# Substitutions in a minibinder against a Clostridioides peptidoglycan-binding protein

The target was a peptidoglycan-binding protein from Clostridioides, possibly a single domain of it.

Target sequence: MLKKLKKMLLITCCLFMMSSTAFAETQNSEGKSFTISGYTFMYENAPQEIKDKYKENCLDIGVEPQPNDEIFITPSELKTYSNIDMYSARSSSFTVTYHYSYYKVTGDKNYTVNTSTIVKYGNSGNPVHLVQLLLKKVGYALEVDSQFGNTTLSKVKSFQGSYGLTVDGIVGSATWKKFASATNLD

Starting minibinder: QVLSLEENKKLMMKIILLIDDEEHDQMMQQYQEEAQGVEEGEELEFQSRFLQRMFRRAQRRQQQ

Computed backbone of the complex, before any changes:
Amino acid sequence: MLKKLKKMLLITCCLFMMSSTAFAETQNSEGKSFTISGYTFMYENAPQEIKDKYKENCLDIGVEPQPNDEIFITPSELKTYSNIDMYSARSSSFTVTYHYSYYKVTGDKNYTVNTSTIVKYGNSGNPVHLVQLLLKKVGYALEVDSQFGNTTLSKVKSFQGSYGLTVDGIVGSATWKKFASATNLD
Amino acid sequence: QVLSLEENKKLMMKIILLIDDEEHDQMMQQYQEEAQGVEEGEELEFQSRFLQRMFRRAQRRQQQ
Repeated sequence: MLKKLKKMLLITCCLFMMSSTAFAETQNSEGKSFTISGYTFMYENAPQEIKDKYKENCLDIGVEPQPNDEIFITPSELKTYSNIDMYSARSSSFTVTYHYSYYKVTGDKNYTVNTSTIVKYGNSGNPVHLVQLLLKKVGYALEVDSQFGNTTLSKVKSFQGSYGLTVDGIVGSATWKKFASATNLD
Repeated sequence: QVLSLEENKKLMMKIILLIDDEEHDQMMQQYQEEAQGVEEGEELEFQSRFLQRMFRRAQRRQQQ
């Protein structure tokens, strides 16, 4: 009885309480920032449509989905799915701050990415996660899943073309700088 | 009027269908601001009332 009530309260708290950590970090940061809110699914518990898309993104780059891999989906992306049960969802948010030589991400994940970092097709992890957050903030339709597959490649090229960069699909120093101005971080 | 956890999640999906990402971000920020005064054991009731208010606001905007 008490364990079930605490479990329900914990799930509810996780759904909304994650945003308060991100909010506090934003207020303590110097410089401009933005916050993106949405929902995180763990691969093993995700609805089938979300699992299928994530598996496709992993297959693009030759990796296997792992049970505890996480997929962050904004509300606009959730609308593209037919019938998503939110039971397995965790409310989450990310705050992005730009410091010219690096980006800082706080919230549901906490990390730093130097603007000397090269991010391209086949990469995985936090630098890819940041590229995807920046693309989402600009207005591109994609999931934030830390896998630089065909969808992320297409959106980086579209961003580069729209902003007058070399369209090579590779996020280098020029692309990092343009992301900052395009998202009003500078 | 206190909804269950499952009912709150269903209501959240209904709200998501009515608002855009910027409106959702603003709603979550407002939730965090209002939640700062909520005591342990009151979270479900607070969430239920908050979501019901947001749903009514979203419905009114659709009718405009």

All structures here were modeled, so every effect on binding is a prediction rather than a measurement.

## Leucine 5 to phenylalanine, tyrosine 31 to phenylalanine

Predicted affinity was essentially unchanged, and the parent sequence was kept. In the binder's first helix, position 5 exchanged the target's Thr12 for Cys14. In the second, position 31 shed its hydroxyl and moved from the target's Phe16 to Ile11 and Leu15. The new packing may have offset losses elsewhere, including a backbone hydrogen bond to the target's Lys79.

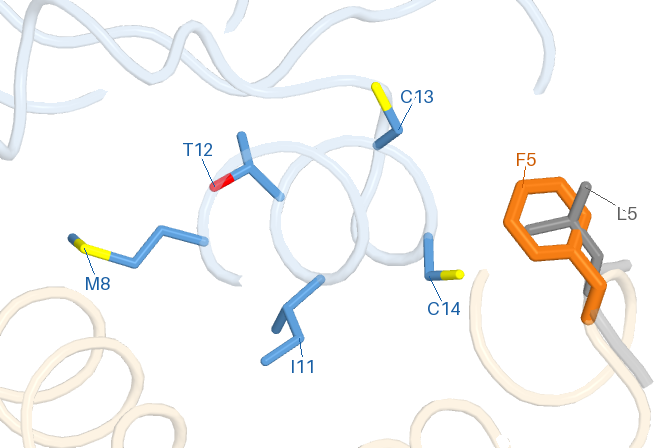
Leucine 5 to phenylalanine near the target's Thr12 and Cys14, with the old side chain gray, the new one orange and target residues blue. The close-ups each come from a single predicted structure, whose polar contacts are dashed; a bond that most other predictions lack is treated as absent in the text.

## Aspartate 25 to glutamate, glutamine 32 to methionine

This second-helix mutant was expected to be a weaker binder, and no reliable pose emerged. Asp25 had hydrogen-bonded to the backbone of Ser37, in a target strand, whereas Gln32 had only grazed the target. Glutamate's extra methylene may have overshot that bond.

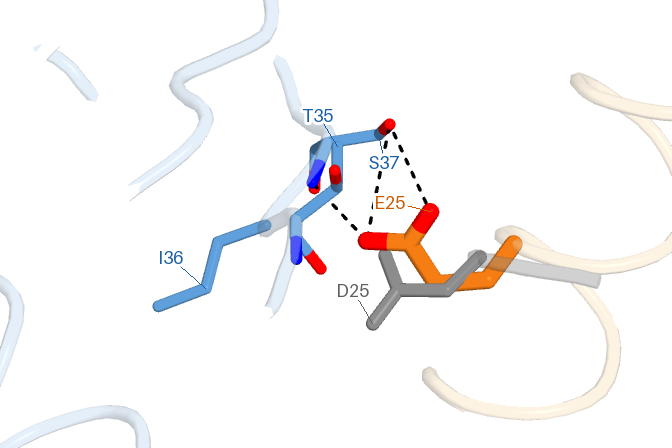
Aspartate 25 to glutamate beside the target's Thr35, Ile36 and Ser37.

## Histidine 24 to tyrosine, glutamine 47 to alanine

The mutant came out behind in the prediction, with its placement uncertain. His24, in the second helix, had nestled among the target's Ser37, Tyr39 and Pro75 and hydrogen-bonded to Tyr39, a fit the longer tyrosine might not reproduce. Alanine also removed the third-helix amide that had bonded to the backbone of the target's Thr12.

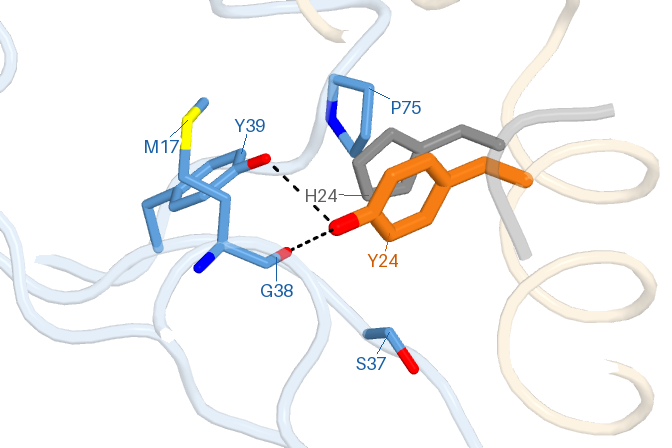
Histidine 24 to tyrosine near the target's Ser37, Tyr39 and Pro75.

## Isoleucine 16 to threonine, aspartate 25 to methionine, methionine 28 to lysine, glutamine 29 to valine

Predicted affinity decreased, and the model settled on no dependable arrangement. Ile16, in the first helix, had rested against the target's Tyr39, Pro75 and Lys79, and Met28, in the second, against Phe16 and Ser37. Making both more polar while removing the Asp25 carboxylate plausibly hurt. Gln29 had lacked a regular partner.

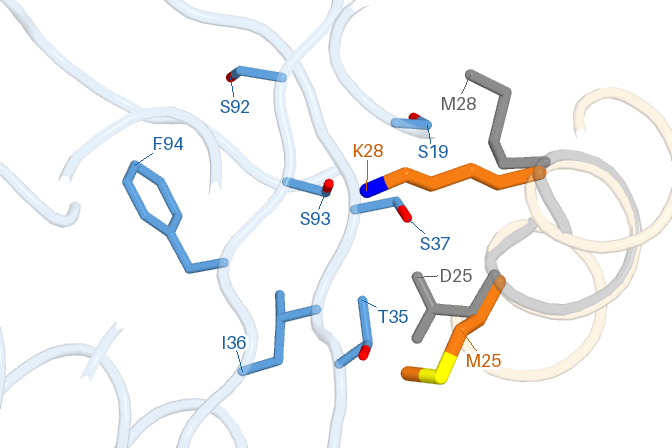
Methionine 28 to lysine and aspartate 25 to methionine, laid onto the parent's pose near the target's Ile36 and Ser37.

## Leucine 17 to methionine, aspartate 25 to asparagine

This mutant finished level in the prediction and was not adopted. Met17, in the first helix, packed against the target's Lys79, which leucine had only brushed. Asn25 still hydrogen-bonded to the target's Ser37, suggesting that a short polar group could serve without a charge. Elsewhere, the binder's Asp21 lost its bond to the target's Thr74.

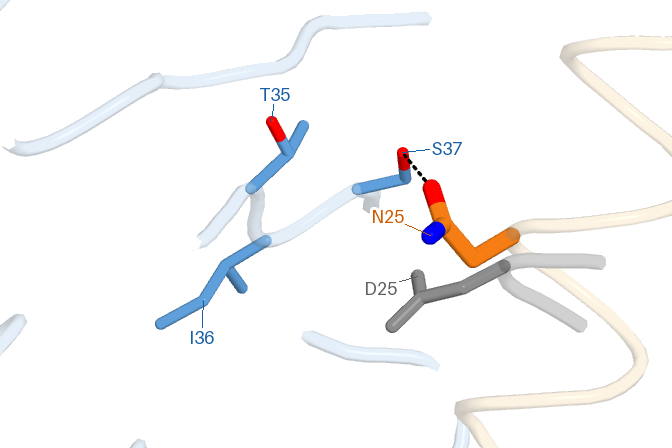
Aspartate 25 to asparagine beside the target's Ile36 and Ser37.

## Methionine 13 to tryptophan, methionine 28 to glutamine

A weaker binder was predicted, without a trustworthy pose. Met13, in the first helix, had lain against the target's Met86, where a rigid indole may have been too bulky. Alternatively, a polar amide may have been a poor replacement for Met28 beside the target's Phe16.

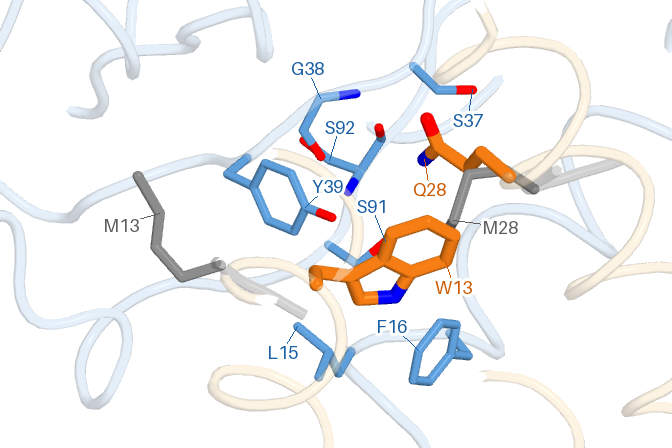
Methionine 28 to glutamine and methionine 13 to tryptophan, laid onto the parent's pose near the target's Leu15, Phe16 and Ser37.

## Isoleucine 16 to valine, histidine 24 to tyrosine

The pair came out behind in the prediction and could not be placed with confidence. Both original residues had touched the target's Tyr39 and Pro75. Shortening one and enlarging the other probably disturbed this shared patch.

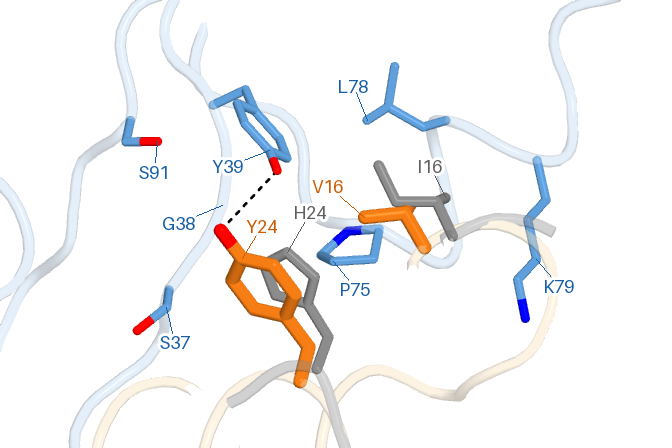
Histidine 24 to tyrosine and isoleucine 16 to valine around the target's Tyr39, Pro75 and Lys79.

## Isoleucine 19 to leucine, glutamate 43 to isoleucine

Predicted affinity fell, leaving the pose unresolved. Ile19, in the loop after the first helix, had bonded to the target's Lys79 through its backbone, which leucine retained. Glu43, in the third helix, had touched the target's Cys13. These contacts offered no clear explanation.

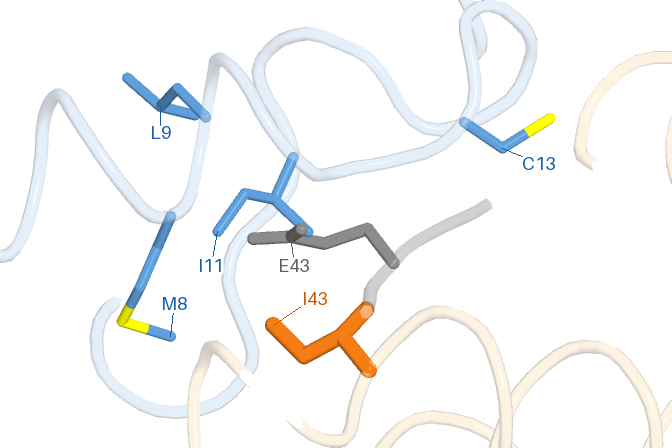
Glutamate 43 to isoleucine near the target's Ile11 and Cys13.

## Glutamate 6 to glutamine, glutamine 52 to arginine

This mutant was expected to be a stronger binder and became the parent sequence. Glu6, in the first helix, had lacked a steady partner, but neutral Gln6 packed against the target's Tyr87, perhaps because an amide is easier to bury. The pose shifted, and the binder's Lys9 gained a hydrogen bond to the backbone of the target's Ala89. Position 52, in the third helix, made no lasting contact in either form.

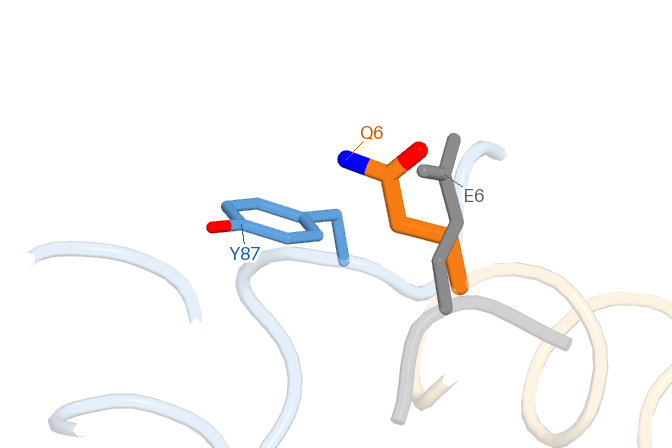
Glutamate 6 to glutamine beside the target's Tyr87.

## Isoleucine 19 to methionine, aspartate 20 to glutamate, aspartate 21 to asparagine, aspartate 25 to isoleucine

Predicted affinity decreased sharply, and no convincing complex formed. Loop residues 19 and 20 had lain by the target's Lys79. In the second helix, Asp21 had hydrogen-bonded to both side chain and backbone of the target's Ser76, and Asp25 likewise to Ser37. Asparagine is a weaker acceptor than aspartate and isoleucine's side chain accepts nothing, so both anchors may have suffered.

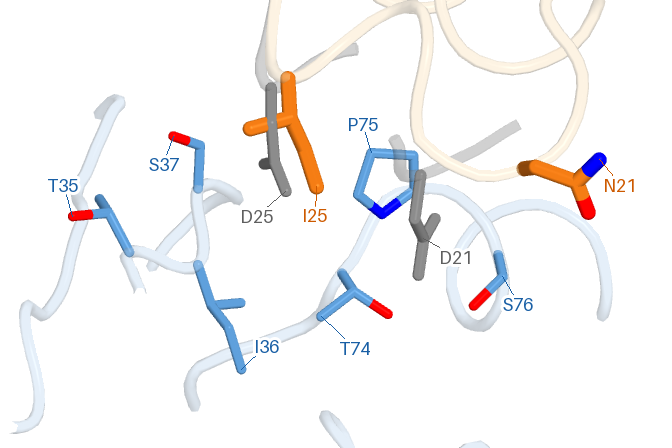
Aspartate 25 to isoleucine and aspartate 21 to asparagine, laid onto the parent's pose near the target's Ser37 and Ser76.

## Aspartate 21 to arginine, glutamine 47 to arginine

The mutant came out far behind in the prediction, with no secure pose. Gln47 had by then only skimmed the target's Cys13 and Phe16. The likelier cause was position 21, where a long cation replaced the compact acceptor for the target's Ser76.

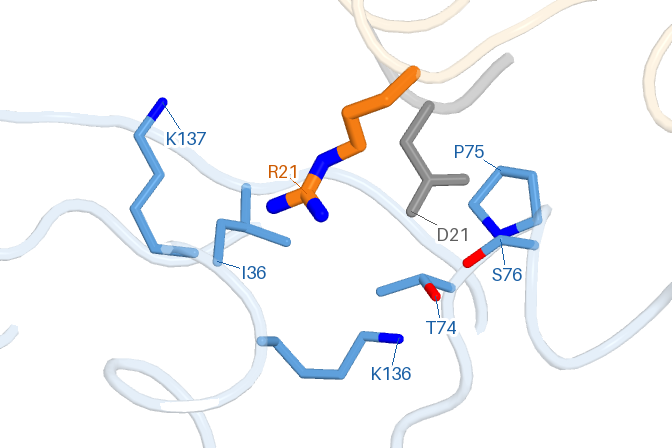
Aspartate 21 to arginine, laid onto the parent's pose near the target's Ser76 and Lys136.

## Leucine 5 to methionine, lysine 9 to aspartate, leucine 18 to tryptophan, glutamine 32 to arginine

Predicted affinity increased, and all four substitutions were carried forward. In the first helix, Lys9 had bonded to the target backbone at Met86, Tyr87 and Ala89. In the shifted pose, Asp9 instead hydrogen-bonded to Thr12 and packed on Leu15.

The other positions had lacked steady partners. Now Met5 met the target's Cys13, Trp18 grazed Lys79, and the long Arg32 reached Ala22 and Phe23 while bonding to Ser37. The binder's Asp21 also gained a salt bridge to the target's Lys136, although Gln6 left Tyr87. No single substitution could be credited.

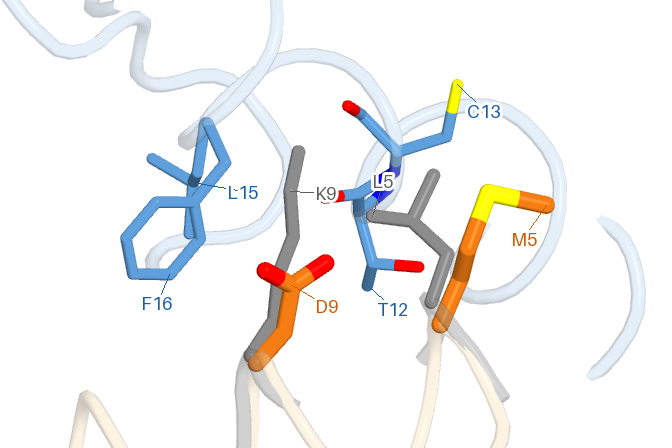
Lysine 9 to aspartate and leucine 5 to methionine near the target's Thr12, Cys13 and Leu15, with the old binder laid onto the new pose.

## Methionine 13 to isoleucine, leucine 17 to lysine

This first-helix mutant came out ahead in the prediction and replaced the parent sequence. Ile13 kept the hydrophobic contact with the target's Met86, and Lys17, like leucine, scarcely reached Lys79. The pose moved, but these unchanged partners did not explain the gain.

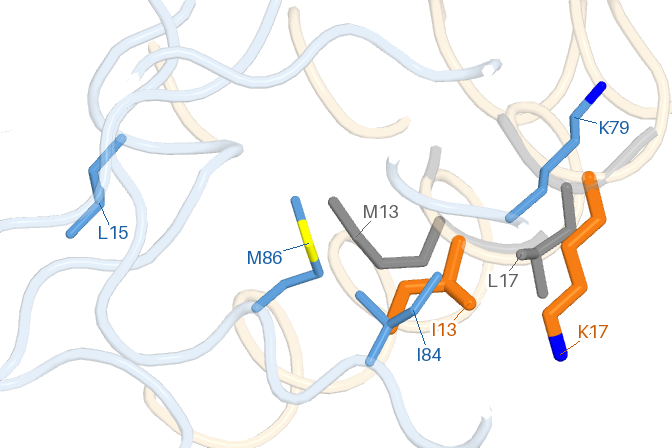
Methionine 13 to isoleucine and leucine 17 to lysine near the target's Lys79 and Met86.

## Methionine 28 to leucine, tyrosine 31 to serine

A much weaker binder was expected, and its position was indeterminate. The binder's Met28 had packed on the target's Met17 and Ser37, and Tyr31 on Met17 and Met18. Serine removed a broad aromatic surface, while branched leucine may have fitted less readily than flexible methionine.

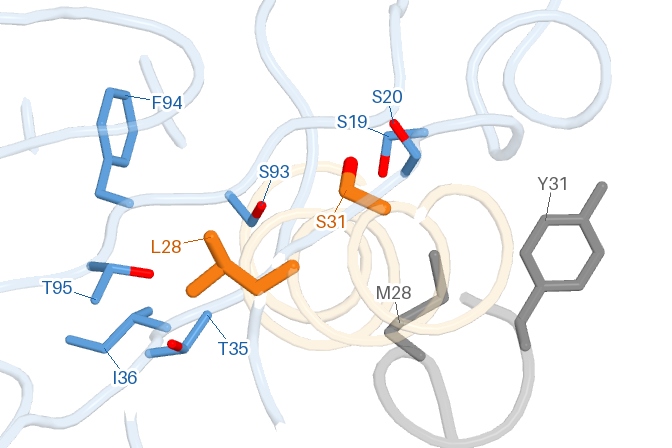
Methionine 28 to leucine and tyrosine 31 to serine, laid onto the parent's pose near the target's Ser19, Ser20 and Ile36.

## Tyrosine 31 to leucine, leucine 51 to glutamate

Predicted affinity dropped steeply, again without a credible pose. Leucine may have been unable to replace the ring against the target's Met17 and Met18. Leu51, in the third helix, had no consistent target contact in this parent, but a charge there could have unsettled the binder's fold.

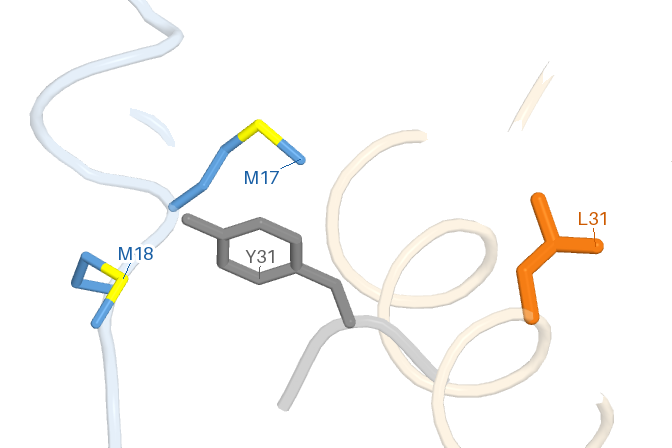
Tyrosine 31 to leucine, laid onto the parent's pose beside the target's Met17 and Met18.

## Methionine 5 to glutamate, histidine 24 to tryptophan

This mutant fell far behind in the prediction and found no well-defined placement. Met5 had made only glancing contact with the target's Thr12, whereas His24 had kept its packing and hydrogen bond at Tyr39. Tryptophan was plausibly too large, consistent with both mutants carrying tyrosine there.

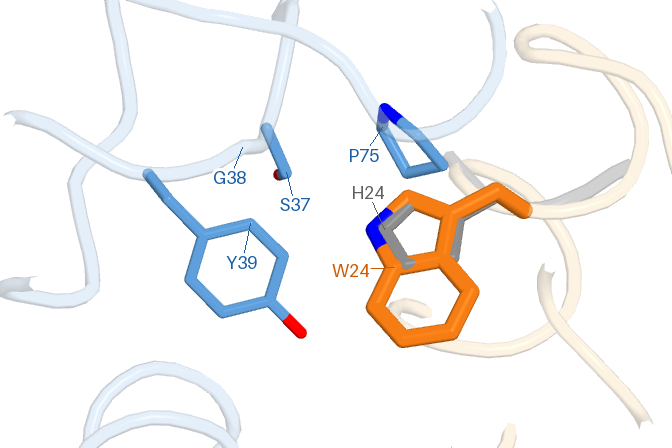
Histidine 24 to tryptophan among the target's Ser37, Gly38, Tyr39 and Pro75.

## Leucine 44 to valine, glutamine 47 to serine

Predicted affinity rose, and both third-helix substitutions were retained. Gln47 had brushed the target's Met18, while Leu44 and both smaller replacements made no steady contact. The benefit was probably indirect: the pose shifted, the binder's Asn8 packed against the target's Thr12, and Asp9 gained hydrogen bonds to that threonine's side chain and backbone.

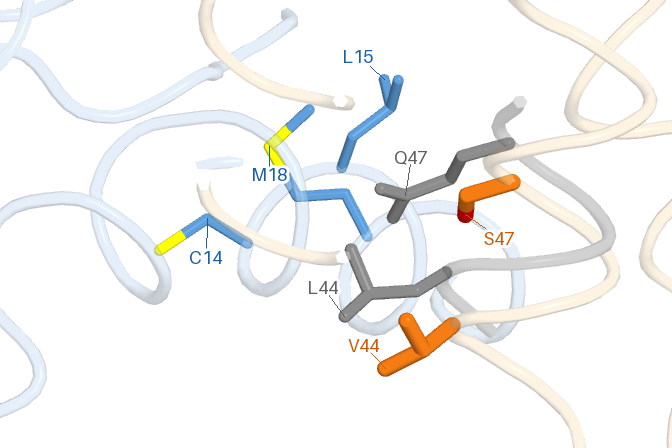
Glutamine 47 to serine and leucine 44 to valine near the target's Cys14, Leu15 and Met18.

## The final design

That mutant was the best overall, with a confidently modeled interface and predicted binding far stronger than at the start.

Final sequence: QVLSMQENDKLMIKIIKWIDDEEHDQMMQQYREEAQGVEEGEEVEFSSRFLRRMFRRAQRRQQQ

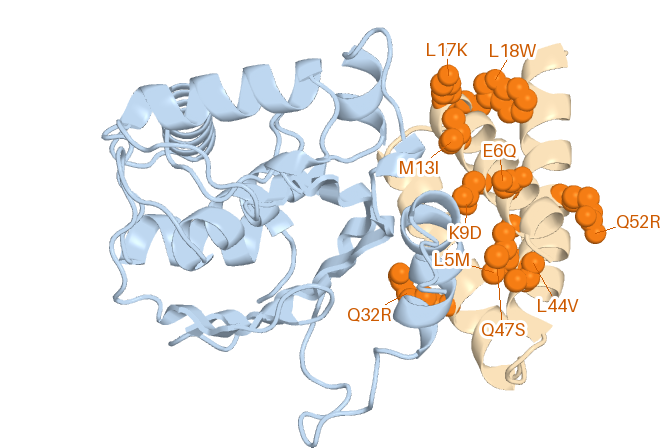
The whole final complex, with the target pale blue, the binder pale orange and side chains differing from the start as orange spheres.

## What the target asked of a binder

The predictions favored a compact polar anchor on the binder's second helix: Asp21 against the target's Thr74, Ser76 and Lys136, His24 against Tyr39 and Pro75, and aspartate or asparagine at 25 against Ser37. The backbone of the binder's Ile19 added a bond to the target's Lys79.

Beside this anchor, they favored hydrophobic packing, with Ile13 and Ile16 on the target's Met86, Met28 on Leu15, and an aromatic residue at 31 near Leu15 and Phe16. The binder's Asp9 supplied hydrogen bonds to the target's Thr12. Contacts with this early target segment changed as the pose moved, making their details less certain.

The predictions argued against larger rings at 24, replacing Asp21, longer or nonpolar residues at 25, smaller residues at 16, polar residues at 28 and losing the ring at 31. Because substitutions always came in groups, each preference remained an inference.